# Reading the interface between a minibinder and a LysR regulator

The target, a LysR family transcriptional regulator from Alphaproteobacteria: MSDSEPTQRRPAQTGRASHNQGGLSSSTDDVHMGGQTRASTGLVELRDLRLAVIASQHRSLRQAAEAINIRQSTLSRRLRDLEYCLGSVLFERTNGGTRLTLAGREFLASVRHILGETDGAVRRLQARSRGENGRLSIGIYASLSTGNLFATLIEHHRQHPAVEIHTVDGGHDQLQCALSDNSVDIAIMTASRSGWDDRMLPLWSERVIAAIYTDHPLANNDLIYWSELAGEPILLPQYGPGPELERMLIAQLRDYGPQRLIRQESGLDRMLSLAAANYGVLLMLEGGTGVRHEGLVYKEVHNGDGPTRLNFAAYWREANGNPTLAPFLALLRQRYPDLSGARGPD

The starting binder, 94 residues long: MDKYEEYLNRILKKFKSLFNLDDYKVDSVENDDEFVIVYLSNDDGEKLIAILRKKSGKIFFVAPDDDVWIQLLPDGELEIKPLDIEELIKKILE

The two are predicted to dock like this:
């Protein structure tokens, strides 16, 4: 006998079917901890959990319903039914639409993980029939104009020409969320001990670069020391490696007082143009130096020990079932065997 | 020092370089017939513990201030987990 049949109805509430009533209203509080229940969590369907995640990603239920091509009334009813099964409301009305309650936010963080595990299992089941084509989604911090990731993608395409590559830009937190909900299969980011709780592969380092207006006095130097940036307006990207470059700048120049930081949300091409117009010295990583701009020079930024570097790593979930991921990881291991040659004490 | 300690120190050097932990200094080393354990800290009091189990060759890093433990896997992969002492001990003894 299946465990899918819940106990009988709960006639505790006469609420409307409209989404305007908010979430589930129930008078069955006395069944929370007891041996009897008027609702069963065994009736929670994955489909409805997916709808809740989608609804949380839009300002209103109307927008969410439009995104998945269903009627708003259908979405509202399914979310209300879900809240009834859970015994708790996940969404609340706002002047601008709907948003998650605190409990809803905490619950949906767990739901995203569960849905990711489920999707991974399905993909692993399917993997034995698809290895020659498919789609690999890569989360990327910044630029592919030159450097190690670009070189890796060239080789990957030669080996797997039928695999579609899709790239997703983001900062560290955004890409970690994308890994967790499977919208990205692998992220290439700077190495960090915190914020991640799954698989990581060390890869390469990139030098910190100053992109400098050609007539700036520092453009005559062969290289730049951090101290020489003191007092300069510094252009930084808002996302990607920008926060890490900012922390590094602050740490390196802590004895020089506050620095003028000019944060921009724009992409690399506009950032380079602002630097070429002498709005400030742009801090970036060497992977972006494949873009040529006649108004700029690129200079390594050095500390007392040589070029300043940031280390990159690949991040992925072990449970990811995309069959295109394993060959890409194998290529990365082959190309960047930093820790891979560490055998026992022979 | 023995070959196990040399091995762990070689890996530890690479690990420190990966995460920019060169400011961590060795506080003490325990080396017995089962384990090599290296305890490190920096000037801010942050801790790092590197563990080699001699019988298995497995290597672990514990970073309490980041609330994680990390296992070195074959092919140079790292597995990062939230710090849970019971799970860590279980994993070390596998």
């Amino acid at each position: 006998m299946s465990d899918s049949e819940p106990t009988q109805r709960r006639p505790a509430q006469t609420g409307r079917a409209s989404h305007n009533q908010g979430g589930l209203s129930s008078s069955t509080d006395d069944v929370h901890m007891g041996g009897q229940t008027r609702a069963s969590t065994g009736l929670v369907e994955l489909r409805d959990l997916r709808l809740a995640v989608i609804a949380s990603q839009h300002r209103s239920l109307r927008q969410a319903a439009e995104a998945i091509n269903i009627r708003q009334s259908t979405l509202s009813r399914r979310l209300r039914d879900l809240e009834y099964c859970l015994g708790s409301v996940l969404f609340e009305r706002t002047n601008g639409g709907t948003r998650l309650t605190l409990a809803g936010r905490e619950f949906l963080a767990s739901v995203r993980h569960i849905l990711g595990e489920t999707d991974g299992a399905v993909r692993r089941l399917q993997a034995r029939s698809r290895g020659e084509n498919g789609r690999l989604s890569i989360g990327i911090y910044a630029s592919l104009s030159t450097g190690n990731l670009f070189a890796t993608l060239i080789e990957h395409h030669r080996q797997h020409p039928a695999v579609e590559i899709h790239t997703v830009d983001g900062g560290h937190d955004q890409l970690q969320c994308a890994l967790s909900d499977n919208s990205v299969d692998i992220a290439i980011m700077t190495a960090s001990r915190s914020g991640w709780d799954d698989r990581m592969l060390p890869l390469w380092s990139e030098r910190v670069i100053a992109a400098i207006y050609t007539d700036h006095p520092l453009a005559n130097n062969d290289l730049i020391y951090w101290s020489e940036l003191a007092g300069e307006p510094i252009l930084l990207p808002q996302y990607g490696p920008g926060p890490e470059l900012e922390r590094m700048l602050i740490a390196q120049l802590r004895d020089y007082g506050p620095q003028r930081l000019i944060r921009q949300e724009s992409g690399l091409d506009r950032m380079l143009s602002l630097a070429a117009a002498n709005y400030g010295v742009l801090l970036m990583l060497e992977g972006g130096t494949g873009v040529r701009h006649e108004g700029l020079v690129y200079k390594e930024v050095h500390n007392g020990d040589g070029p300043t570097r940031l280390n990159f790593a690949a991040y992925w979930r072990e449970a990811n079932g995309n069959p295109t991921l394993a060959p890409f990881l194998a290529l990365l291991r082959q190309r960047y065997p930093d820790l891979s040659g560490a055998r026992g004490p022979d | 020092m023995d070959k196990y300690e040399e091995y762990l120190n070689r890996i530890l050097k690479k690990f420190k370089s990966l995460f920019n932990l060169d400011d961590y200094k060795v506080d003490s080393v325990e080396n017995d017939d089962e384990f090599v354990i290296v305890y490190l800290s920096n000037d801010d009091g942050e801790k790092l513990i590197a563990i080699l189990r001699k019988k298995s060759g497995k290597i672990f890093f514990v970073a309490p201030d980041d609330d994680v433990w990390i296992q070195l896997l074959p092919d140079g992969e790292l597995e990062i987990k939230p710090l849970d002492i019971e799970e860590l001990i279980k994993k070390i003894l596998e």

The site spans the target's Ala191 to Pro202, partly loop and partly strand, along with Asn311, Trp316, Arg333 and the loop from Asp338 to Asp346. Every residue numbered below 100 here is the binder's. No experiment stands behind these structures or outcomes; all are computed. Each step alters the incumbent, the best design so far.

## The first helix and strand 6

Step 1. Would p.Phe19Tyr with p.Lys81Arg improve on the incumbent? Prediction: no, a large setback, with no reliable bound structure. Phe19, on the first helix, nestles among target Ala191, Ser192, Arg193 and Met200, where an added hydroxyl may not fit. Lys81 has no lasting contact to lose.

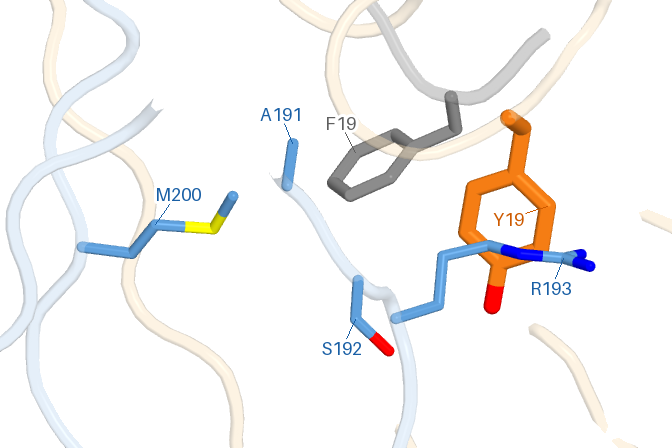
Here p.Phe19Tyr is overlaid on the earlier pose near Ala191, Arg193 and Met200, with the old side chain gray, the new orange and the target blue. Only one of the repeated predictions is pictured each time, with dashes for its possible hydrogen bonds; some don't hold up in repeat predictions, and the text doesn't count them.

Step 2. Is p.Leu18Ala with p.Trp69Tyr worth it? Prediction: probably, as binding improves; both carry forward. Ala18 still meets target Pro202 but gives up leucine's contacts with Ala191 and Asn311. Position 69, in strand 5, makes no sustained contact either way. The contacts leave this gain unexplained.

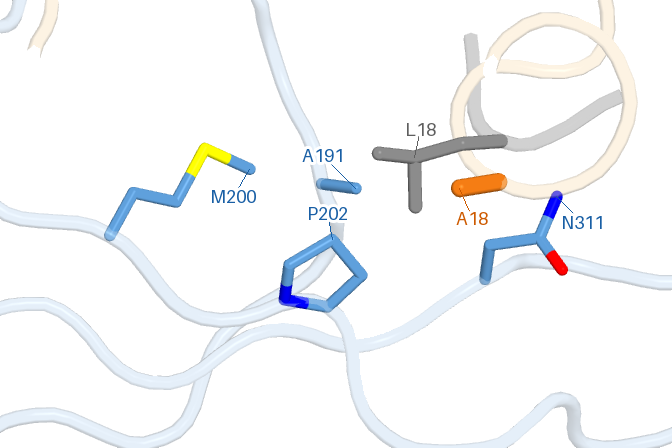
The p.Leu18Ala swap is shown beside target Ala191, Pro202 and Asn311.

Step 3. Do p.Leu72Gly and p.Ile80Phe tend to improve or spoil binding? Prediction: they spoil it badly, leaving placement uncertain. Glycine removes the strand 5 side chain that meets target Leu339. In strand 6, a rigid ring may crowd Trp196 and Met200, where Ile80 rests.

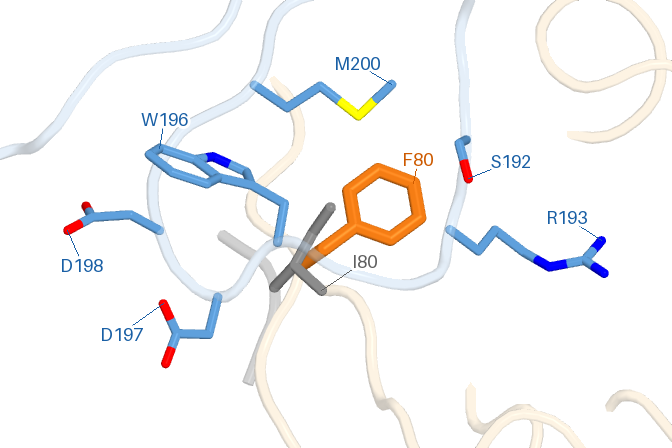
The p.Ile80Phe swap is overlaid on the earlier pose near target Trp196 and Met200.

Step 4. Do p.Ala63Leu and p.Ile80Met strengthen the hold? Prediction: yes, and both join the incumbent. Leu63, in strand 4, turns a glancing contact with target Arg193 into packing. Met80 also reaches Arg193 while keeping Trp196, Met200 and the backbone bond to Asp198. Covering arginine's hydrocarbon stem plausibly helps.

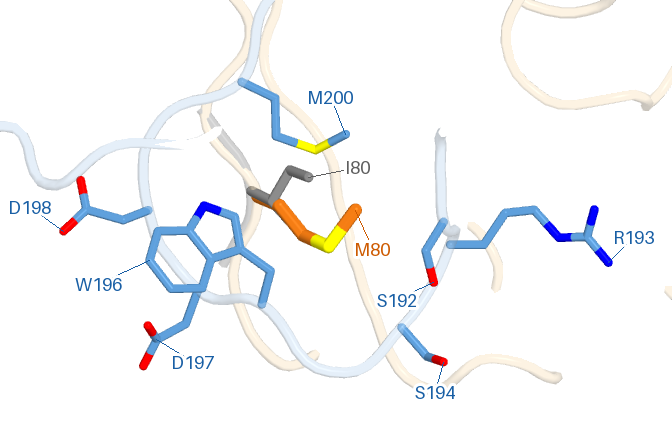
The p.Ile80Met swap is shown among target Arg193, Trp196 and Met200.

Step 5. If we make p.Tyr7Lys and p.Met80Ile, do we lose affinity? Prediction: yes, it falls. Lys7 abandons target Gly344 and Pro345, where the tyrosine ring lies, and Ile80 no longer reaches Arg193. Either loss could matter.

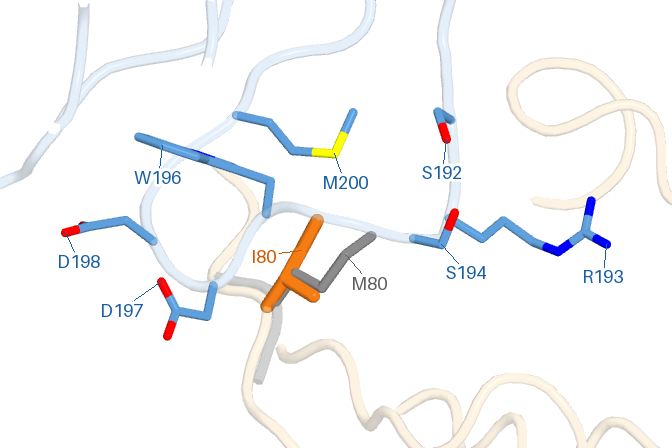
The p.Met80Ile swap is shown near target Arg193, Trp196 and Met200.

Step 6. Would p.Ile11Leu, p.Phe19Tyr, p.Leu78Phe and p.Glu79Arg make a better binder? Prediction: no, a far poorer one, without a dependable pose. Ile11 only grazes the target, but Tyr19 returns, and Phe78 adds bulk where leucine meets target Met200, Pro202 and Leu339. Arg79 reverses the charge paired with Arg199. Blame cannot be divided.

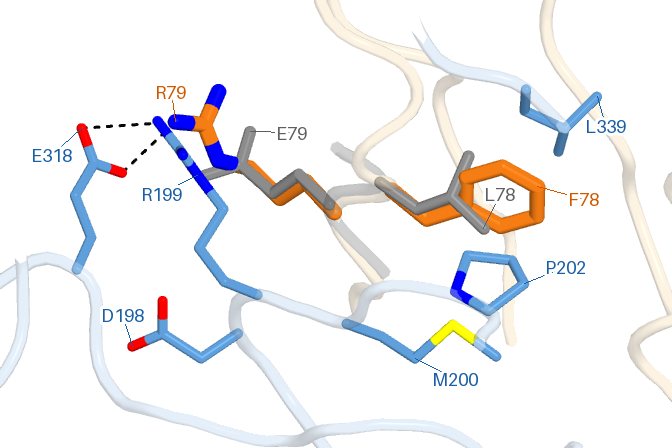
The p.Leu78Phe and p.Glu79Arg swaps are shown near target Arg199, Met200 and Pro202.

Step 7. Is p.Leu21Tyr with p.Met80Tyr worthwhile? Prediction: probably not; binding drops sharply and no trustworthy complex emerges. Leu21, in a loop, and Met80 both lean against target Arg193, where rings may be too bulky.

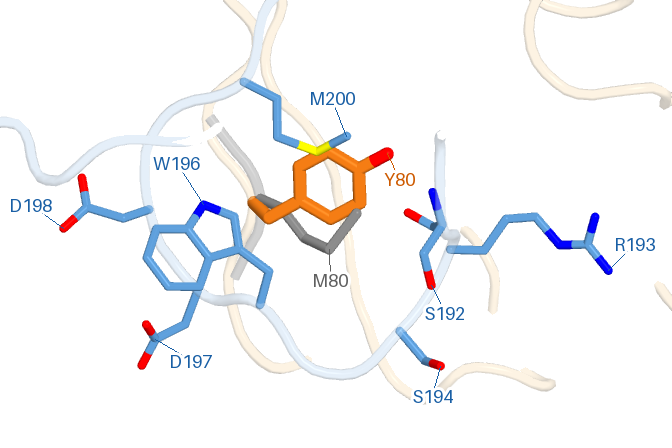
The p.Met80Tyr swap is overlaid on the earlier pose near target Arg193, Trp196 and Met200.

Step 8. Do p.Ser17Thr and p.Ala18Phe help or harm binding? Prediction: seemingly neither, so the incumbent stays. Phe18 spreads beyond target Pro202 to Ala191, Met200, Asn311 and Phe312. However, position 17 and Asn20 lose their hydrogen bonds to Asn311, and Leu63 leaves Arg193. Gains and losses may cancel.

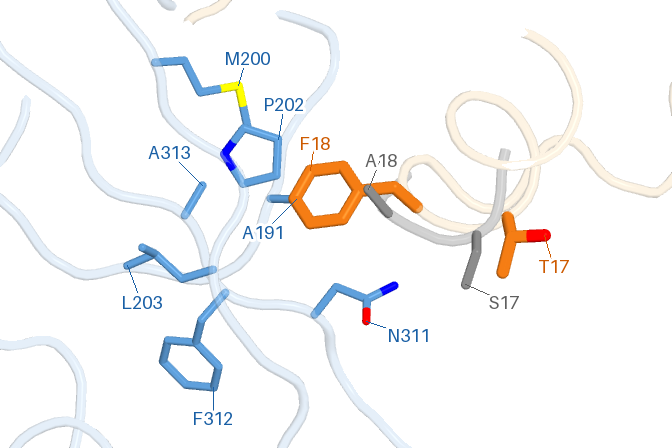
The p.Ala18Phe and p.Ser17Thr swaps are shown beside target Pro202, Asn311 and Phe312.

## The target's arginines and terminal loop

Step 9. Do p.Asp66Tyr and p.Glu77Phe tighten the grip? Prediction: no, it weakens greatly. Tyr66, in a loop, hydrogen-bonds to target Arg193, and Phe77, in strand 6, contacts Leu201, Trp316 and Arg333. But the acids' salt bridges to Arg193, Arg199 and Arg333 vanish, and ring contacts apparently cannot compensate.

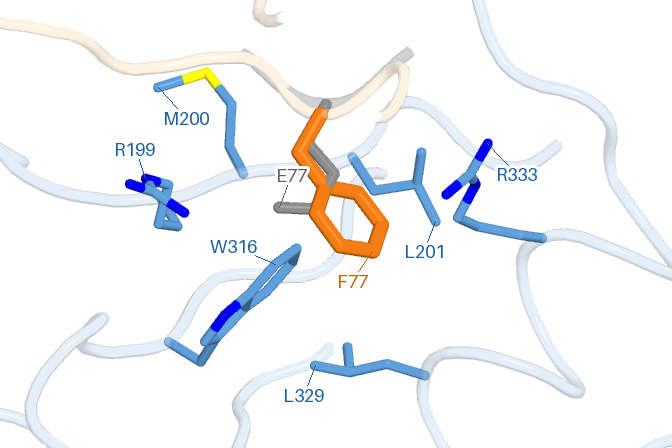
The p.Glu77Phe swap is shown among target Arg199, Trp316 and Arg333.

Step 10. Do we lose affinity with p.Tyr7Ile and p.Leu73Asp? Prediction: yes, heavily. Ile7 leaves target Gly344 and Pro345, merely brushing Ala342 and Arg343. Asp73 trades packing against Arg199 for a salt bridge. A new charge pair evidently guarantees nothing.

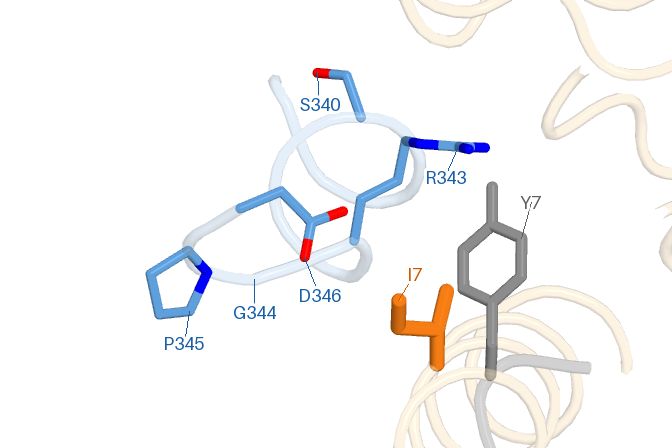
The p.Tyr7Ile swap is shown beside target Arg343, Gly344 and Pro345.

Step 11. Would p.Lys3Arg, p.Lys14Thr, p.Leu63Lys and p.Leu72Asn improve on the incumbent? Prediction: no, a major setback, with the docking unresolved. Lys3 contacts target Pro345, while Lys14 and Leu72 contact Leu339. Shorter, polar replacements may uncover that leucine, and Lys63 could repel Arg193.

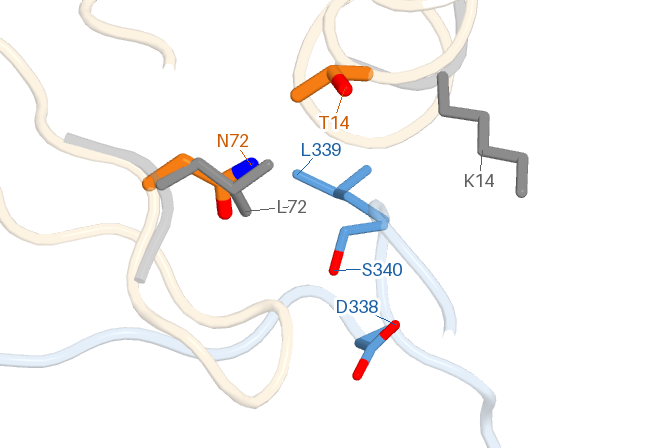
The p.Leu72Asn and p.Lys14Thr swaps are overlaid on the earlier pose near target Asp338 and Leu339.

Step 12. Are p.Val68Ile, p.Leu73Tyr, p.Asp75Asn and p.Glu77Asp worth making? Prediction: probably, as binding rises; all four enter the incumbent. Ile68 and Asn75 firm up faint contacts with target Arg193 and Arg333, respectively, and Tyr73 maintains packing against Arg199. Asp77 loses the Arg199 bridge but keeps Arg333 and Trp316. Binder Pro74 gains a backbone bond to Gly341. A closer overall fit may explain the gain, though no single swap earns the credit.

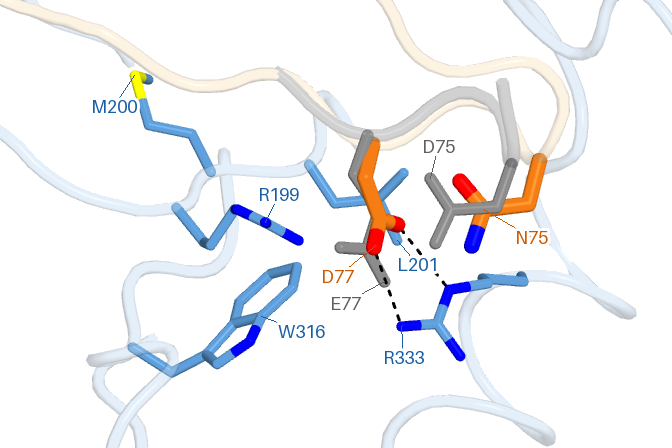
The p.Glu77Asp and p.Asp75Asn swaps are shown near target Arg199, Trp316 and Arg333.

Step 13. Do p.Tyr7Trp and p.Ser17Asn tend to improve or spoil binding? Prediction: apparently neither, and the incumbent stands. Trp7 covers target Gly344 and Pro345 as tyrosine does. Position 17 bonds to Asn311 through its backbone, which asparagine preserves.

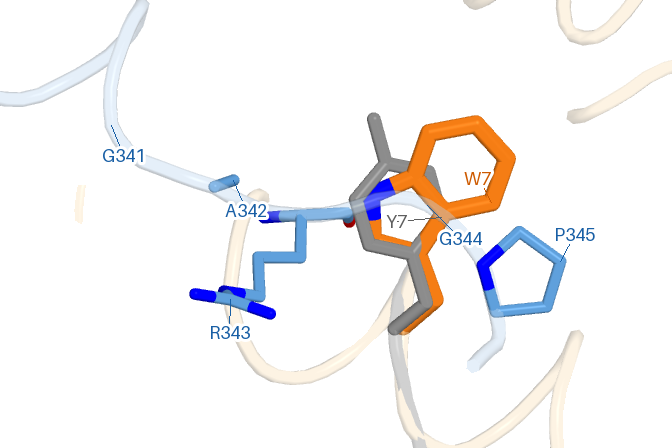
The p.Tyr7Trp swap is shown beside target Gly344 and Pro345.

## Strand 6 and the helix's surroundings

Step 14. Do p.Leu78Ile and p.Glu79Arg strengthen the hold? Prediction: no, it weakens. Ile78 keeps its backbone bond to target Met200 but loses Leu339. Arg79 forms salt bridges with Asp198 and Glu318, yet faces a like charge in Arg199, glutamate's partner. Repulsion and lost packing may outweigh the new bridges.

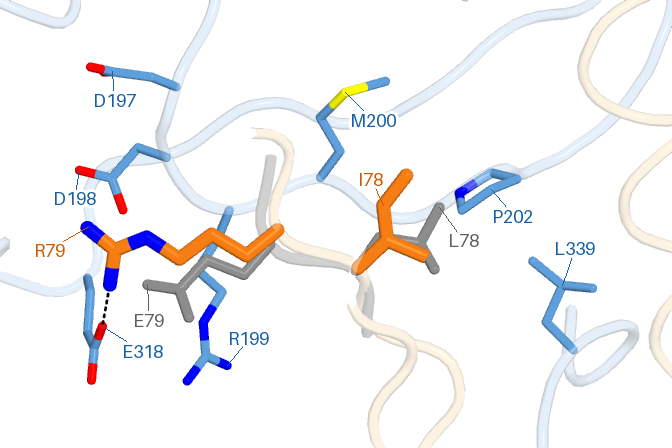
The p.Leu78Ile and p.Glu79Arg swaps are shown near target Asp198, Arg199, Glu318 and Leu339.

Step 15. If we make p.Tyr7His, p.Arg10Tyr, p.Ser17Leu and p.Met80Arg, do we lose affinity? Prediction: yes, it declines. His7 and Leu17 preserve their positions' contacts, but Tyr10 loses arginine's hydrogen bond to the backbone of target Gly344. Arg80 gains a salt bridge to Asp197 while leaving Trp196 and Met200, perhaps a poor exchange.

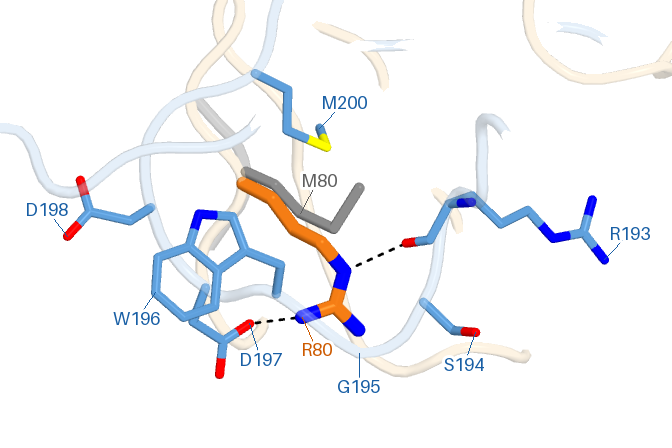
The p.Met80Arg swap is shown among target Arg193, Trp196, Asp197 and Met200.

Step 16. Would p.Asn20Thr with p.Glu79Arg make a better binder? Prediction: no, a much worse one, with no convincing bound arrangement. Threonine may be too short to keep the loop's hydrogen bond from Asn20 to target Asn311, and Arg79 again removes the acid paired with Arg199.

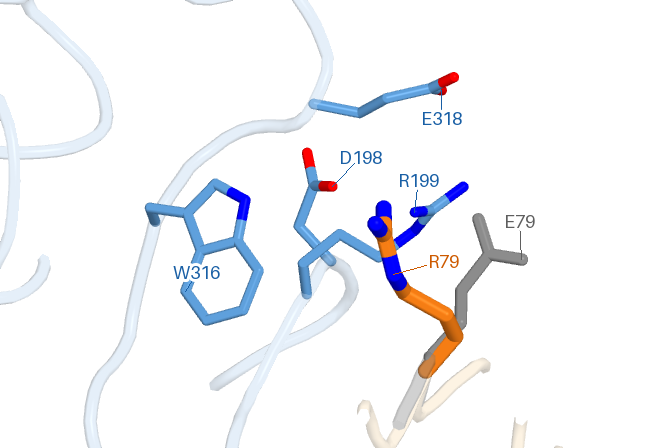
The p.Glu79Arg swap is overlaid on the earlier pose near target Asp198, Arg199 and Glu318.

## What the target asks for

The best design comes from step 12 and includes the swaps of steps 2 and 4. It has a confidently modelled interface and is predicted to bind far better than the start.

Its sequence: MDKYEEYLNRILKKFKSAFNLDDYKVDSVENDDEFVIVYLSNDDGEKLIAILRKKSGKIFFVLPDDDIYIQLYPNGDLEMKPLDIEELIKKILE

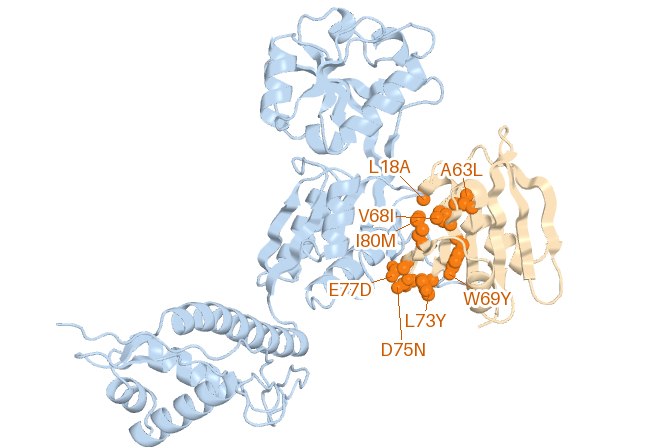
The final complex has the target pale blue, the binder pale orange and side chains that differ from the start as orange spheres.

Since swaps always come in groups, advice on single positions is inference. The predictions favor a binder strand whose backbone pairs with target Met200 and Asp198 through Leu78 and a flexible, hydrophobic Met80. They favor Phe19 beside Ala191 and Met200, Leu72 against Leu339, and tyrosine or tryptophan at 7 over Gly344 and Pro345. Arg10, Lys14 and Asn20 supply hydrogen bonds, while positions 17 and 18 appear tolerant.

The target's arginines seem to want both charge and cover: acids at 66, 77 and 79, aliphatic side chains at 21 and 68 near Arg193, and leucine or tyrosine at 73 against Arg199. The predictions argue against tyrosine at 19, rings or arginine at 80, glycine or asparagine at 72, arginine at 79, and replacing the acids at 66 and 77 with aromatics.